A binder for this site has to satisfy two kinds of chemistry at once. Aromatic and aliphatic side chains lie exposed on a set of helices, with arginines and lysines close beside them, so covering the greasy surface also means accommodating positive charge. The target was the core-binding (CB) domain-containing protein from a Candidatus Bathyarchaeota archaeon, and the binder was a nanobody.

Target sequence: MGIYDYEERLRWYRRIIKHLRNSGLALRFLDHLAVLGLSVARISKYASHLPALLRVIDFDLADATREYVERVVAWINSQPYKEWTKHDKKLVLRKLIQYAKYGSCEKRG

Starting nanobody: EVQLVESGGGLVQPGGSLTLSCAASGFTFSDDIMAWYRQAPGKKRELVAAILTPSVITYMDSVKGRFTISRDNAKNSVYLQMNSLRAEDTAVYYCARLDSDEGDLVSWGQGTLVTVSS

Co-folded model of the target and the binder:
Amino acid sequence: MGIYDYEERLRWYRRIIKHLRNSGLALRFLDHLAVLGLSVARISKYASHLPALLRVIDFDLADATREYVERVVAWINSQPYKEWTKHDKKLVLRKLIQYAKYGSCEKRG
Amino acid sequence: EVQLVESGGGLVQPGGSLTLSCAASGFTFSDDIMAWYRQAPGKKRELVAAILTPSVITYMDSVKGRFTISRDNAKNSVYLQMNSLRAEDTAVYYCARLDSDEGDLVSWGQGTLVTVSS
């Protein structure tokens, strides 16, 4: 299966995310990545990880504590994901938390 | 490895109904987005419906109200109930995993043909 239209996939991820806890902040995070200049393909990759993360996050992102974030990281590590996927989900989580707390996040990622 | 096997396609009259099934294996079924794609001859493959949980579902606009996606995690299966079928729904339908370990879309089956013709 080849690469599909990233704009279409991003629209689908956004529709899924809309129904989850912290959806407003998560959708604004994706918009912020566009402001930082990330390509649609890269934003789609971030969005692909958000549904699983937002299901596990049972707290308001603005109120995140180190203990809460550590529980989410432990969950990621416990999944039968490949190591690259675990790395990517933890990166997305870190940037999402940075955005939630400070209104911005690192562009590199 | 990841395997997806679609079934349930066939020839149906406009206004008719079909149920497509997808048997899935080789990955963590319950925390992945599962989807149905379709591809008509000469057209690009398009997302039809996606499901994360029974309460987190989305559809392309043209099938909303006519198609219903569902999943049964105990059976590792995904379904697409297609009602009020139209000629424009004629396509090969593919089951797909959207949130994969490698890339944004990892796997698909051989597809199942749905032909809507009078």

The structures and binding effects here are model predictions, and experiments might show something different. Residues are numbered sequentially along each chain, not by an antibody scheme. Each mutant was made from the best design up to that point, called the parent sequence.

## Val56Phe

Val56, in the binder's CDR2 loop, rested against the target's Ile16, His19 and Leu20. Under Val56Phe, predicted affinity went down sharply. The mutant could not be placed reliably on the target, so its contacts were unknown, but a phenyl ring may have been too bulky for a spot that fitted valine.

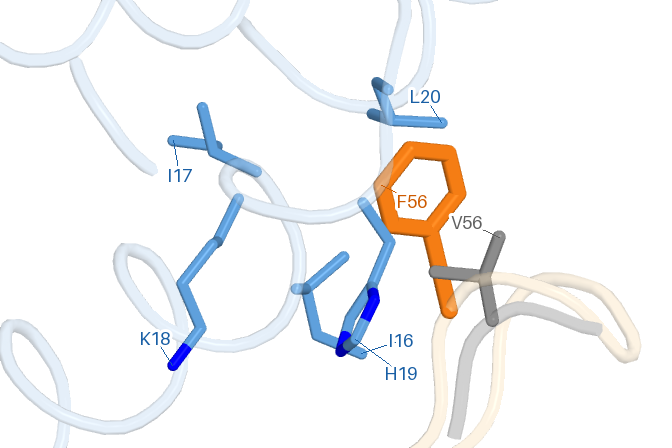
Val56Phe laid onto the earlier pose near target Ile16, His19 and Leu20, with the old side chain gray, the new one orange and target residues blue. Here and below, any dashes link polar atoms that lie close in one sampled model; the text follows the consensus of the predictions, so the two can differ.

## Glu102Tyr

In CDR3, Glu102 lay against the target's Lys82 and formed a salt bridge with it. Glu102Tyr left the binder's modelled hold far looser than that of the parent sequence. No trustworthy pose emerged, so this mutant could not distinguish the cost of removing the acid from that of adding a ring.

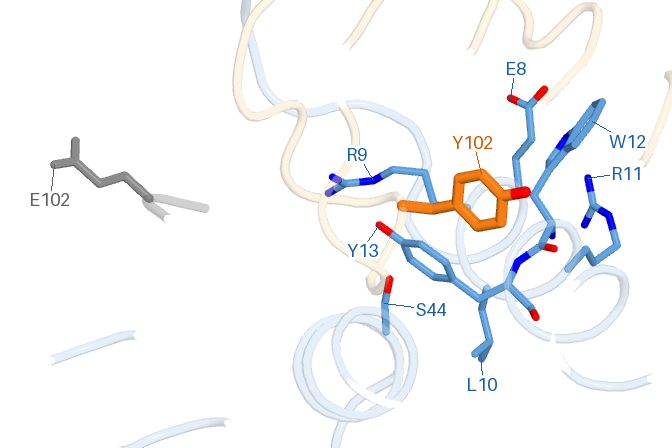
Glu102Tyr laid onto the earlier pose, with target Arg9, Trp12, Tyr13 and Ser44.

## Ile33Met

Ile33 of CDR1 touched a hydrophobic cluster on the target: Tyr13, Ile16 and Pro51. With Ile33Met introduced, computed affinity fell, and the binding geometry became uncertain. Methionine is also nonpolar, which suggests that isoleucine's compact, branched shape mattered here.

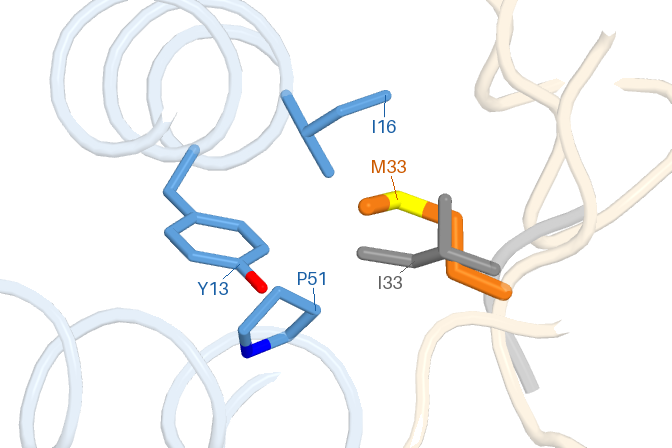
Ile33Met beside target Tyr13, Ile16 and Pro51.

## Phe29Arg

Phe29, also in CDR1, had no consistent contact with the target. With Phe29Arg in place, the binder was predicted to outbind the parent sequence, and the mutation was kept.

Arg29 lay against the target's Pro80 and Tyr81 and hydrogen-bonded to the Pro80 backbone. Its length and polar tip probably let it engage this loop. Elsewhere, the binder gained backbone hydrogen bonds from Ser100 and Asp104 to target Lys89 and Arg9, respectively, and lost one from Leu98 to target Tyr13.

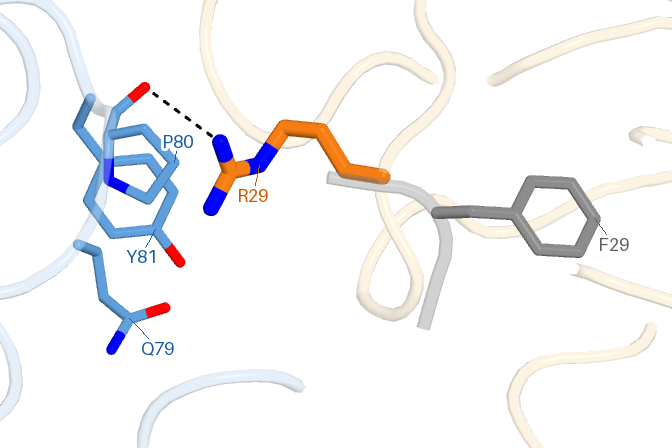
Phe29Arg with target Gln79, Pro80 and Tyr81.

## Asp31Phe, Leu52Asp and Val106Glu

This mutant changed all three CDRs. Asp31 had touched target Ala52 and hydrogen-bonded to Tyr81, while binder Leu52 and Val106 had leaned on target Arg55 and Arg9, respectively. In predicted binding, the mutant was severely impaired.

It gave no dependable pose. Placing acids near arginines might look attractive, but they replaced nonpolar packing groups, and Asp31Phe removed a hydrogen-bonding side chain. Any of the three could have been responsible.

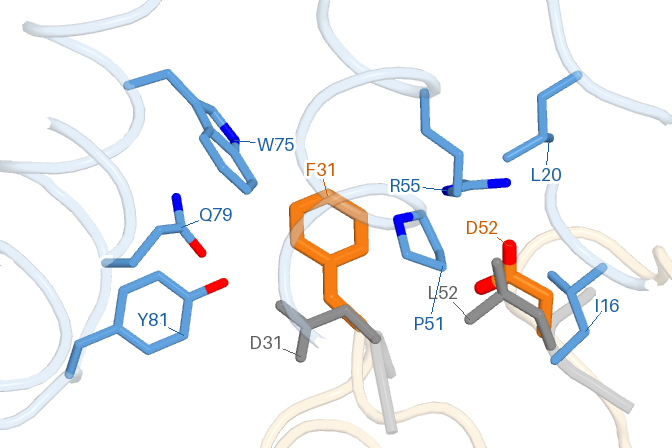
Asp31Phe and Leu52Asp amid target Ile16, Leu20, Arg55 and Tyr81.

## Leu105Phe

In the parent sequence, Leu105 of CDR3 made no lasting target contact. Under Leu105Phe, expected affinity held steady, and leucine stayed. The ring only grazed target Arg9, while the binder's Val106 lost its contact with that arginine. The extra bulk apparently found little to cover.

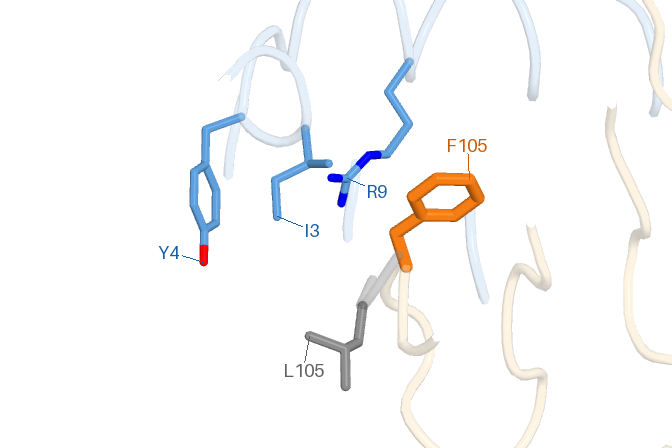
Leu105Phe with target Ile3, Tyr4 and Arg9.

## Arg29Tyr, Leu98Ile and Glu102Asp

Binder Arg29 had engaged target Pro80 and Tyr81. In CDR3, Leu98 had touched target Tyr13, and Glu102 had paired with target Lys82. Together, the mutations left the predicted hold looser.

Tyr29 kept arginine's contacts, Ile98 reached target Trp12 as well as Tyr13, and the shorter Asp102 formed its salt bridge with target Lys45. The binder's Asp101 lost its packing against target Tyr81. A less favorable CDR3 arrangement is possible, but the contacts singled out no culprit.

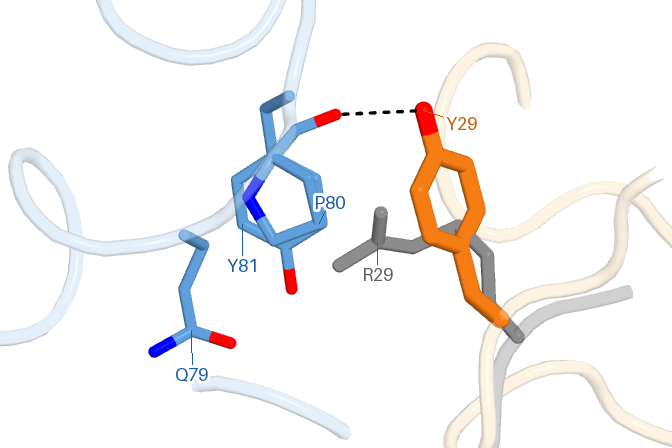
Arg29Tyr beside target Gln79, Pro80 and Tyr81.

## Thr58Val

Thr58 of CDR2 sat against the target's Trp12, Arg15 and Ile16. With Thr58Val introduced, modelled affinity rose, and the mutant became the parent sequence.

Val58 touched Arg15 and Ile16 and gained no new partner. Valine has nearly threonine's shape, with a methyl replacing the hydroxyl, so the benefit may have come from removing a polar group that had no hydrogen bond to the target.

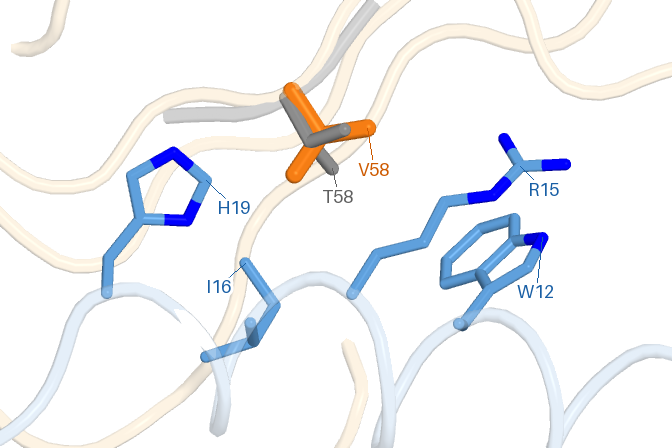
Thr58Val with target Trp12, Arg15, Ile16 and His19.

## Arg29Val

In the updated parent sequence, Arg29 rested on target Tyr81. With Arg29Val in place, the binder was predicted to underperform by a wide margin.

Valine made no stable contact and was probably too short to reach the loop. Hydrogen bonds also disappeared between binder Asp31, Ser100 and Asp101 and target Tyr81, Lys89 and Lys82, respectively, suggesting that position 29 helped to seat both CDR1 and CDR3.

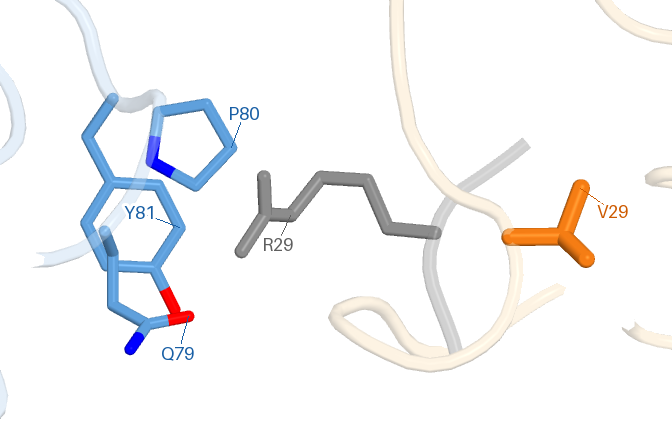
Arg29Val near target Gln79, Pro80 and Tyr81.

## Arg29Tyr, Thr53Ser and Val58Thr

Arg29 had touched target Tyr81, Thr53 of CDR2 had met target Arg55, and Val58 had covered target Arg15 and Ile16. Computed binding was greatly impaired in this mutant.

Tyr29 contacted Pro80 and Tyr81, with a hydrogen bond to the Pro80 backbone, and Thr58 kept valine's partners, but Ser53 scarcely reached Arg55. Undoing the earlier gain at 58 likely contributed, and losing a methyl at 53 may have added to the cost, though the effects could not be separated.

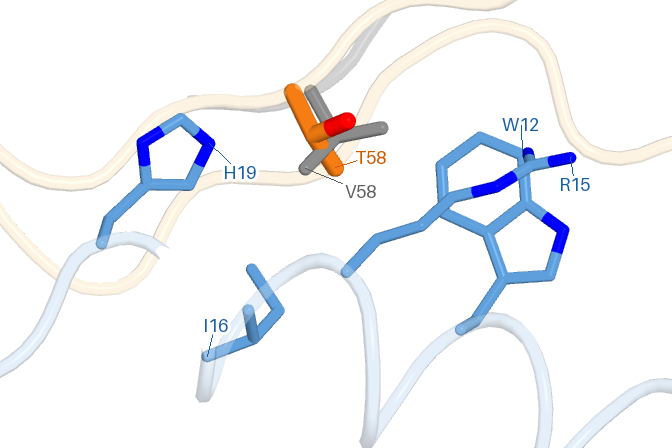
Val58Thr beside target Trp12, Arg15, Ile16 and His19.

## Val58Asp

Here Val58 alone was changed, at its seat against target Arg15 and Ile16. Under Val58Asp, predicted affinity stayed about level, and valine was retained.

Asp58 formed a salt bridge with Arg15 and a hydrogen bond with target His19, while giving up Ile16. Those polar bonds plausibly repaid the lost nonpolar contact, so a polar group seemed acceptable here when it found partners.

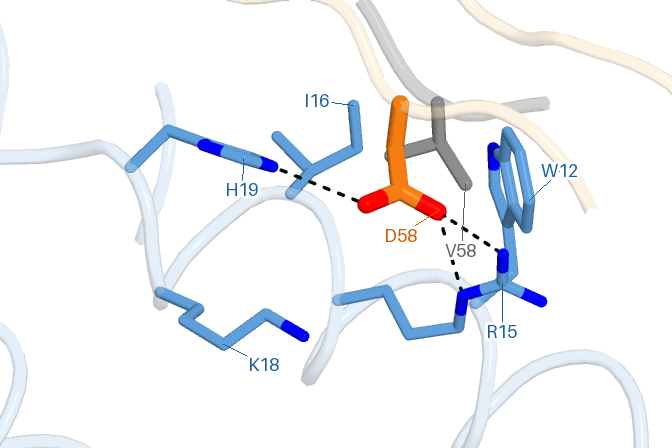
Val58Asp with target Trp12, Arg15, Ile16 and His19.

## Asp101Trp

Asp101 of CDR3 was heavily engaged with the target: it touched Tyr81, formed a salt bridge with Lys82, and hydrogen-bonded to Thr85 and the Lys82 backbone. Asp101Trp left the computed grip looser.

The tryptophan lay against target Tyr6 and Lys45 instead, and the binder's Ser100 and Asp104 lost backbone hydrogen bonds. The new packing apparently could not replace the polar network.

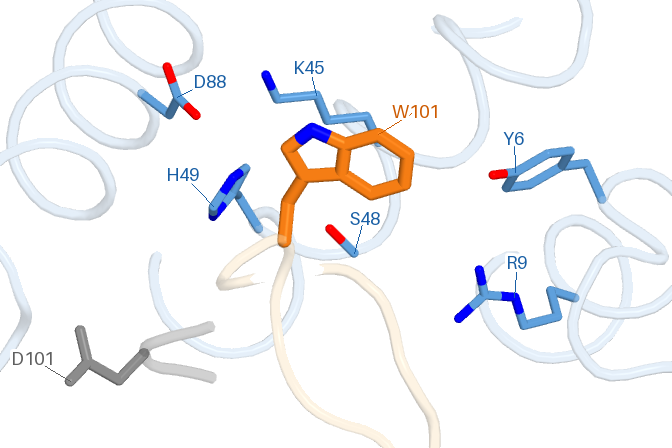
Asp101Trp, with the old binder laid onto the new pose, near target Tyr6, Arg9 and Lys45.

## Ser30Asp, Ile57Thr and Leu98Phe

Ser30 of CDR1 had hydrogen-bonded through its backbone to target Arg55, Ile57 of CDR2 had brushed target His19, and Leu98 had rested on target Tyr13. With the three mutations introduced, predicted affinity rose, and all were carried forward.

Asp30 and Thr57 kept their predecessors' contacts, while Phe98 spread across target Arg9, Trp12 and Tyr13. Broader aromatic packing is an appealing explanation, but added negative charge near Arg55 could also have helped, and none of the three was tested alone.

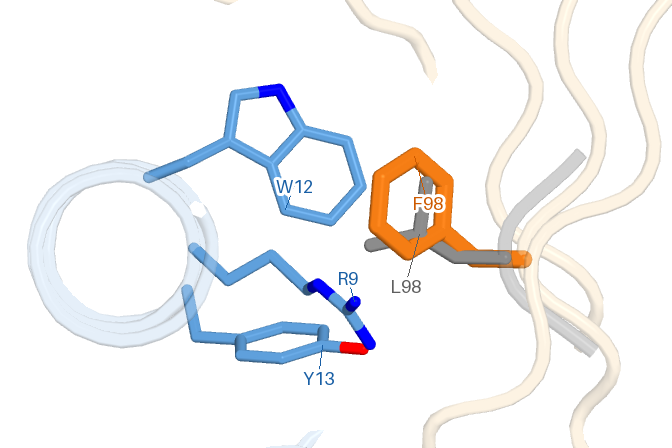
Leu98Phe with target Arg9, Trp12 and Tyr13.

## Ala50Val, Ser100Gly and Asp101Gly

Ala50 of CDR2 had touched target Trp12. In CDR3, Ser100 had hydrogen-bonded to target Lys89, and Asp101 to target Lys82 and Thr85. With these mutations in place, the binder was expected to fall short of the parent sequence.

Val50 added contact with target Ile16, but Gly100 only skimmed the surface, and Gly101 made backbone bonds to target His49 and Lys89 instead. Losing aspartate's network and loosening the loop with two glycines may have outweighed any added packing.

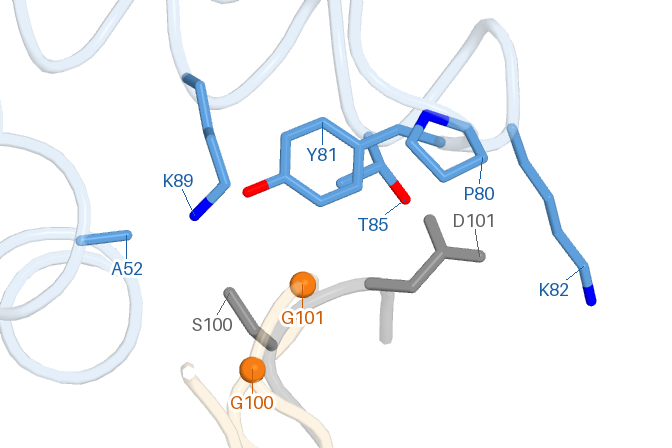
Ser100Gly and Asp101Gly near target Tyr81, Lys82, Thr85 and Lys89.

## Arg29Lys, Asp30Glu and Glu102Tyr

Arg29 had hydrogen-bonded to target Gln79 and Tyr81, the Asp30 backbone had bonded to target Arg55, and Glu102 had paired with target Lys82. In modelled binding, the mutant was impaired.

Lys29 and Glu30 made only glancing contacts despite preserving their charges, hinting that geometry mattered in CDR1. Tyr102 lay against target Lys82 and Trp84, with a backbone bond to Lys45, but that mutation had fared poorly alone and may have shared the blame.

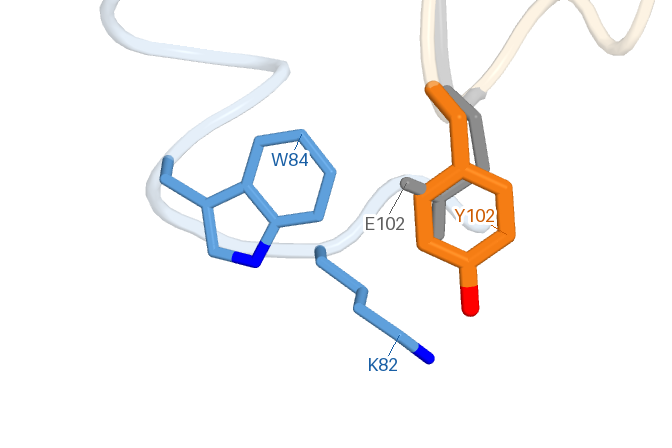
Glu102Tyr beside target Lys82 and Trp84.

## Asp101Val

The binder's Asp101 still touched target Tyr81 and hydrogen-bonded to Thr85 and the Lys82 backbone. Under Asp101Val, computed affinity dropped steeply.

Valine hardly reached Thr85, and the neighboring Ser100 lost its bond to target Lys89. Valine is close to aspartate in size, so this result and the tryptophan mutant together pointed to a need for the carboxylate's polar bonds.

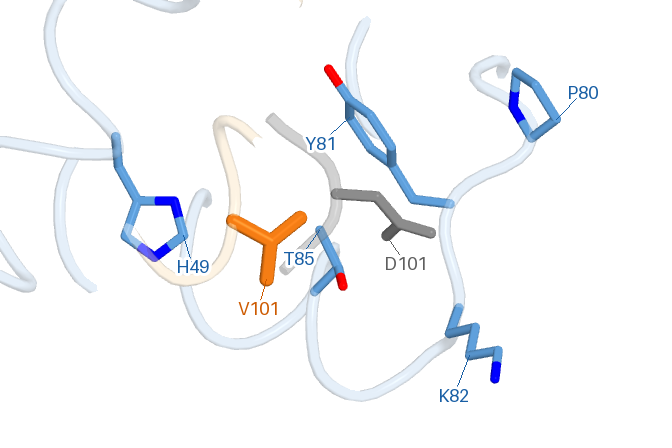
Asp101Val with target Tyr81, Lys82 and Thr85.

## Glu102Arg

This mutation reversed the charge of Glu102, the salt-bridge partner of target Lys82. Glu102Arg left the predicted hold about as it was, and glutamate stayed.

Arg102 only brushed target Trp84. The salt bridge therefore seemed dispensable, at least in this parent sequence, and the earlier tyrosine penalty may have had more to do with the ring than with lost charge.

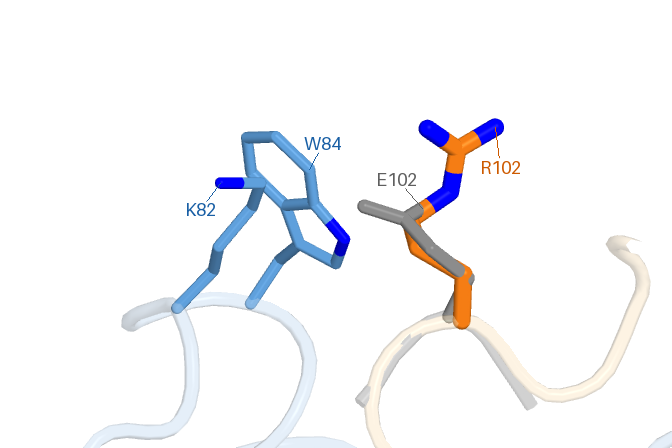
Glu102Arg near target Lys82 and Trp84.

## Thr28Ile

Thr28 of CDR1 had no persistent contact with the target. With Thr28Ile introduced, predicted affinity rose, and the mutation was kept.

Ile28 had no persistent contact either, although the binder's Asp104 gained packing against target Tyr13. An indirect effect on loop shape is conceivable, but the contacts did not explain the gain.

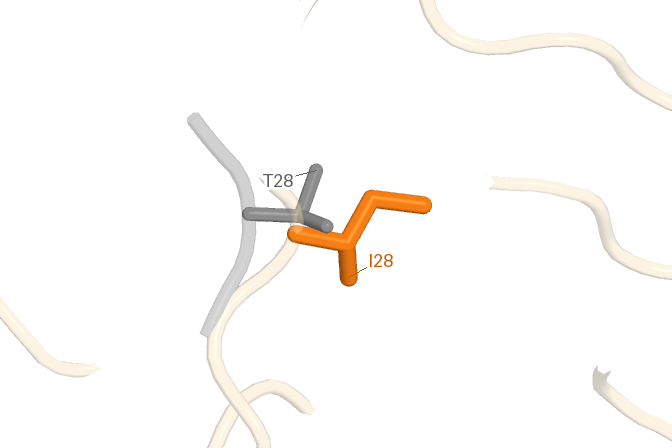
Thr28Ile, with no target residue close enough to be drawn.

## What the predictions favored

That mutant was the best design overall, combining Thr28Ile, Phe29Arg, Ser30Asp, Ile57Thr, Thr58Val and Leu98Phe. It had a confidently modelled interface and was predicted to bind far better than the starting nanobody.

Final sequence: EVQLVESGGGLVQPGGSLTLSCAASGFIRDDDIMAWYRQAPGKKRELVAAILTPSVTVYMDSVKGRFTISRDNAKNSVYLQMNSLRAEDTAVYYCARFDSDEGDLVSWGQGTLVTVSS

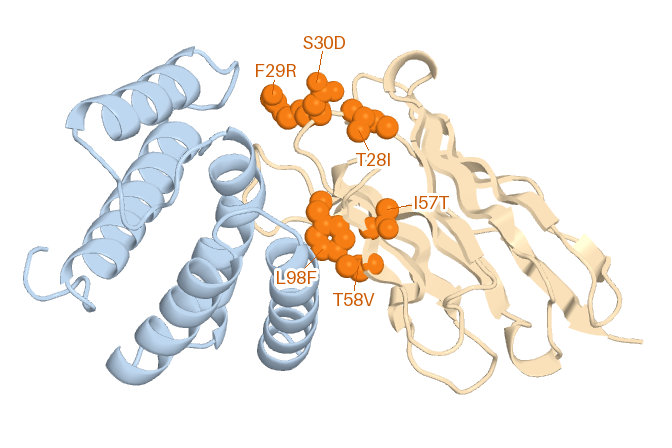
The final complex, with the target pale blue, the binder pale orange and side chains that differ from the start as orange spheres.

The predictions favored nonpolar cover for the target helix bearing Trp12, Tyr13 and Ile16. On the binder, that meant branched side chains at 33 and 56, and valine at 58, where an aspartate paired with target Arg15 did about as well. Phenylalanine at 98 fitted this surface too, although its support came from a combined mutant. Binder Leu52 and Thr53 lay against target Arg55, and the combinations that replaced them fared poorly.

Around the target's Pro80 to Thr85, the predictions favored precise polar contacts: a long arginine at binder position 29 and an aspartate at 101, accompanied by Asp31's hydrogen bond to target Tyr81. Charge at binder position 102 and added bulk at 105 mattered little. The changes to avoid were aromatic rings at 56 or 102, methionine at 33, a short nonpolar residue at 29, and hydrophobic replacements for Asp101.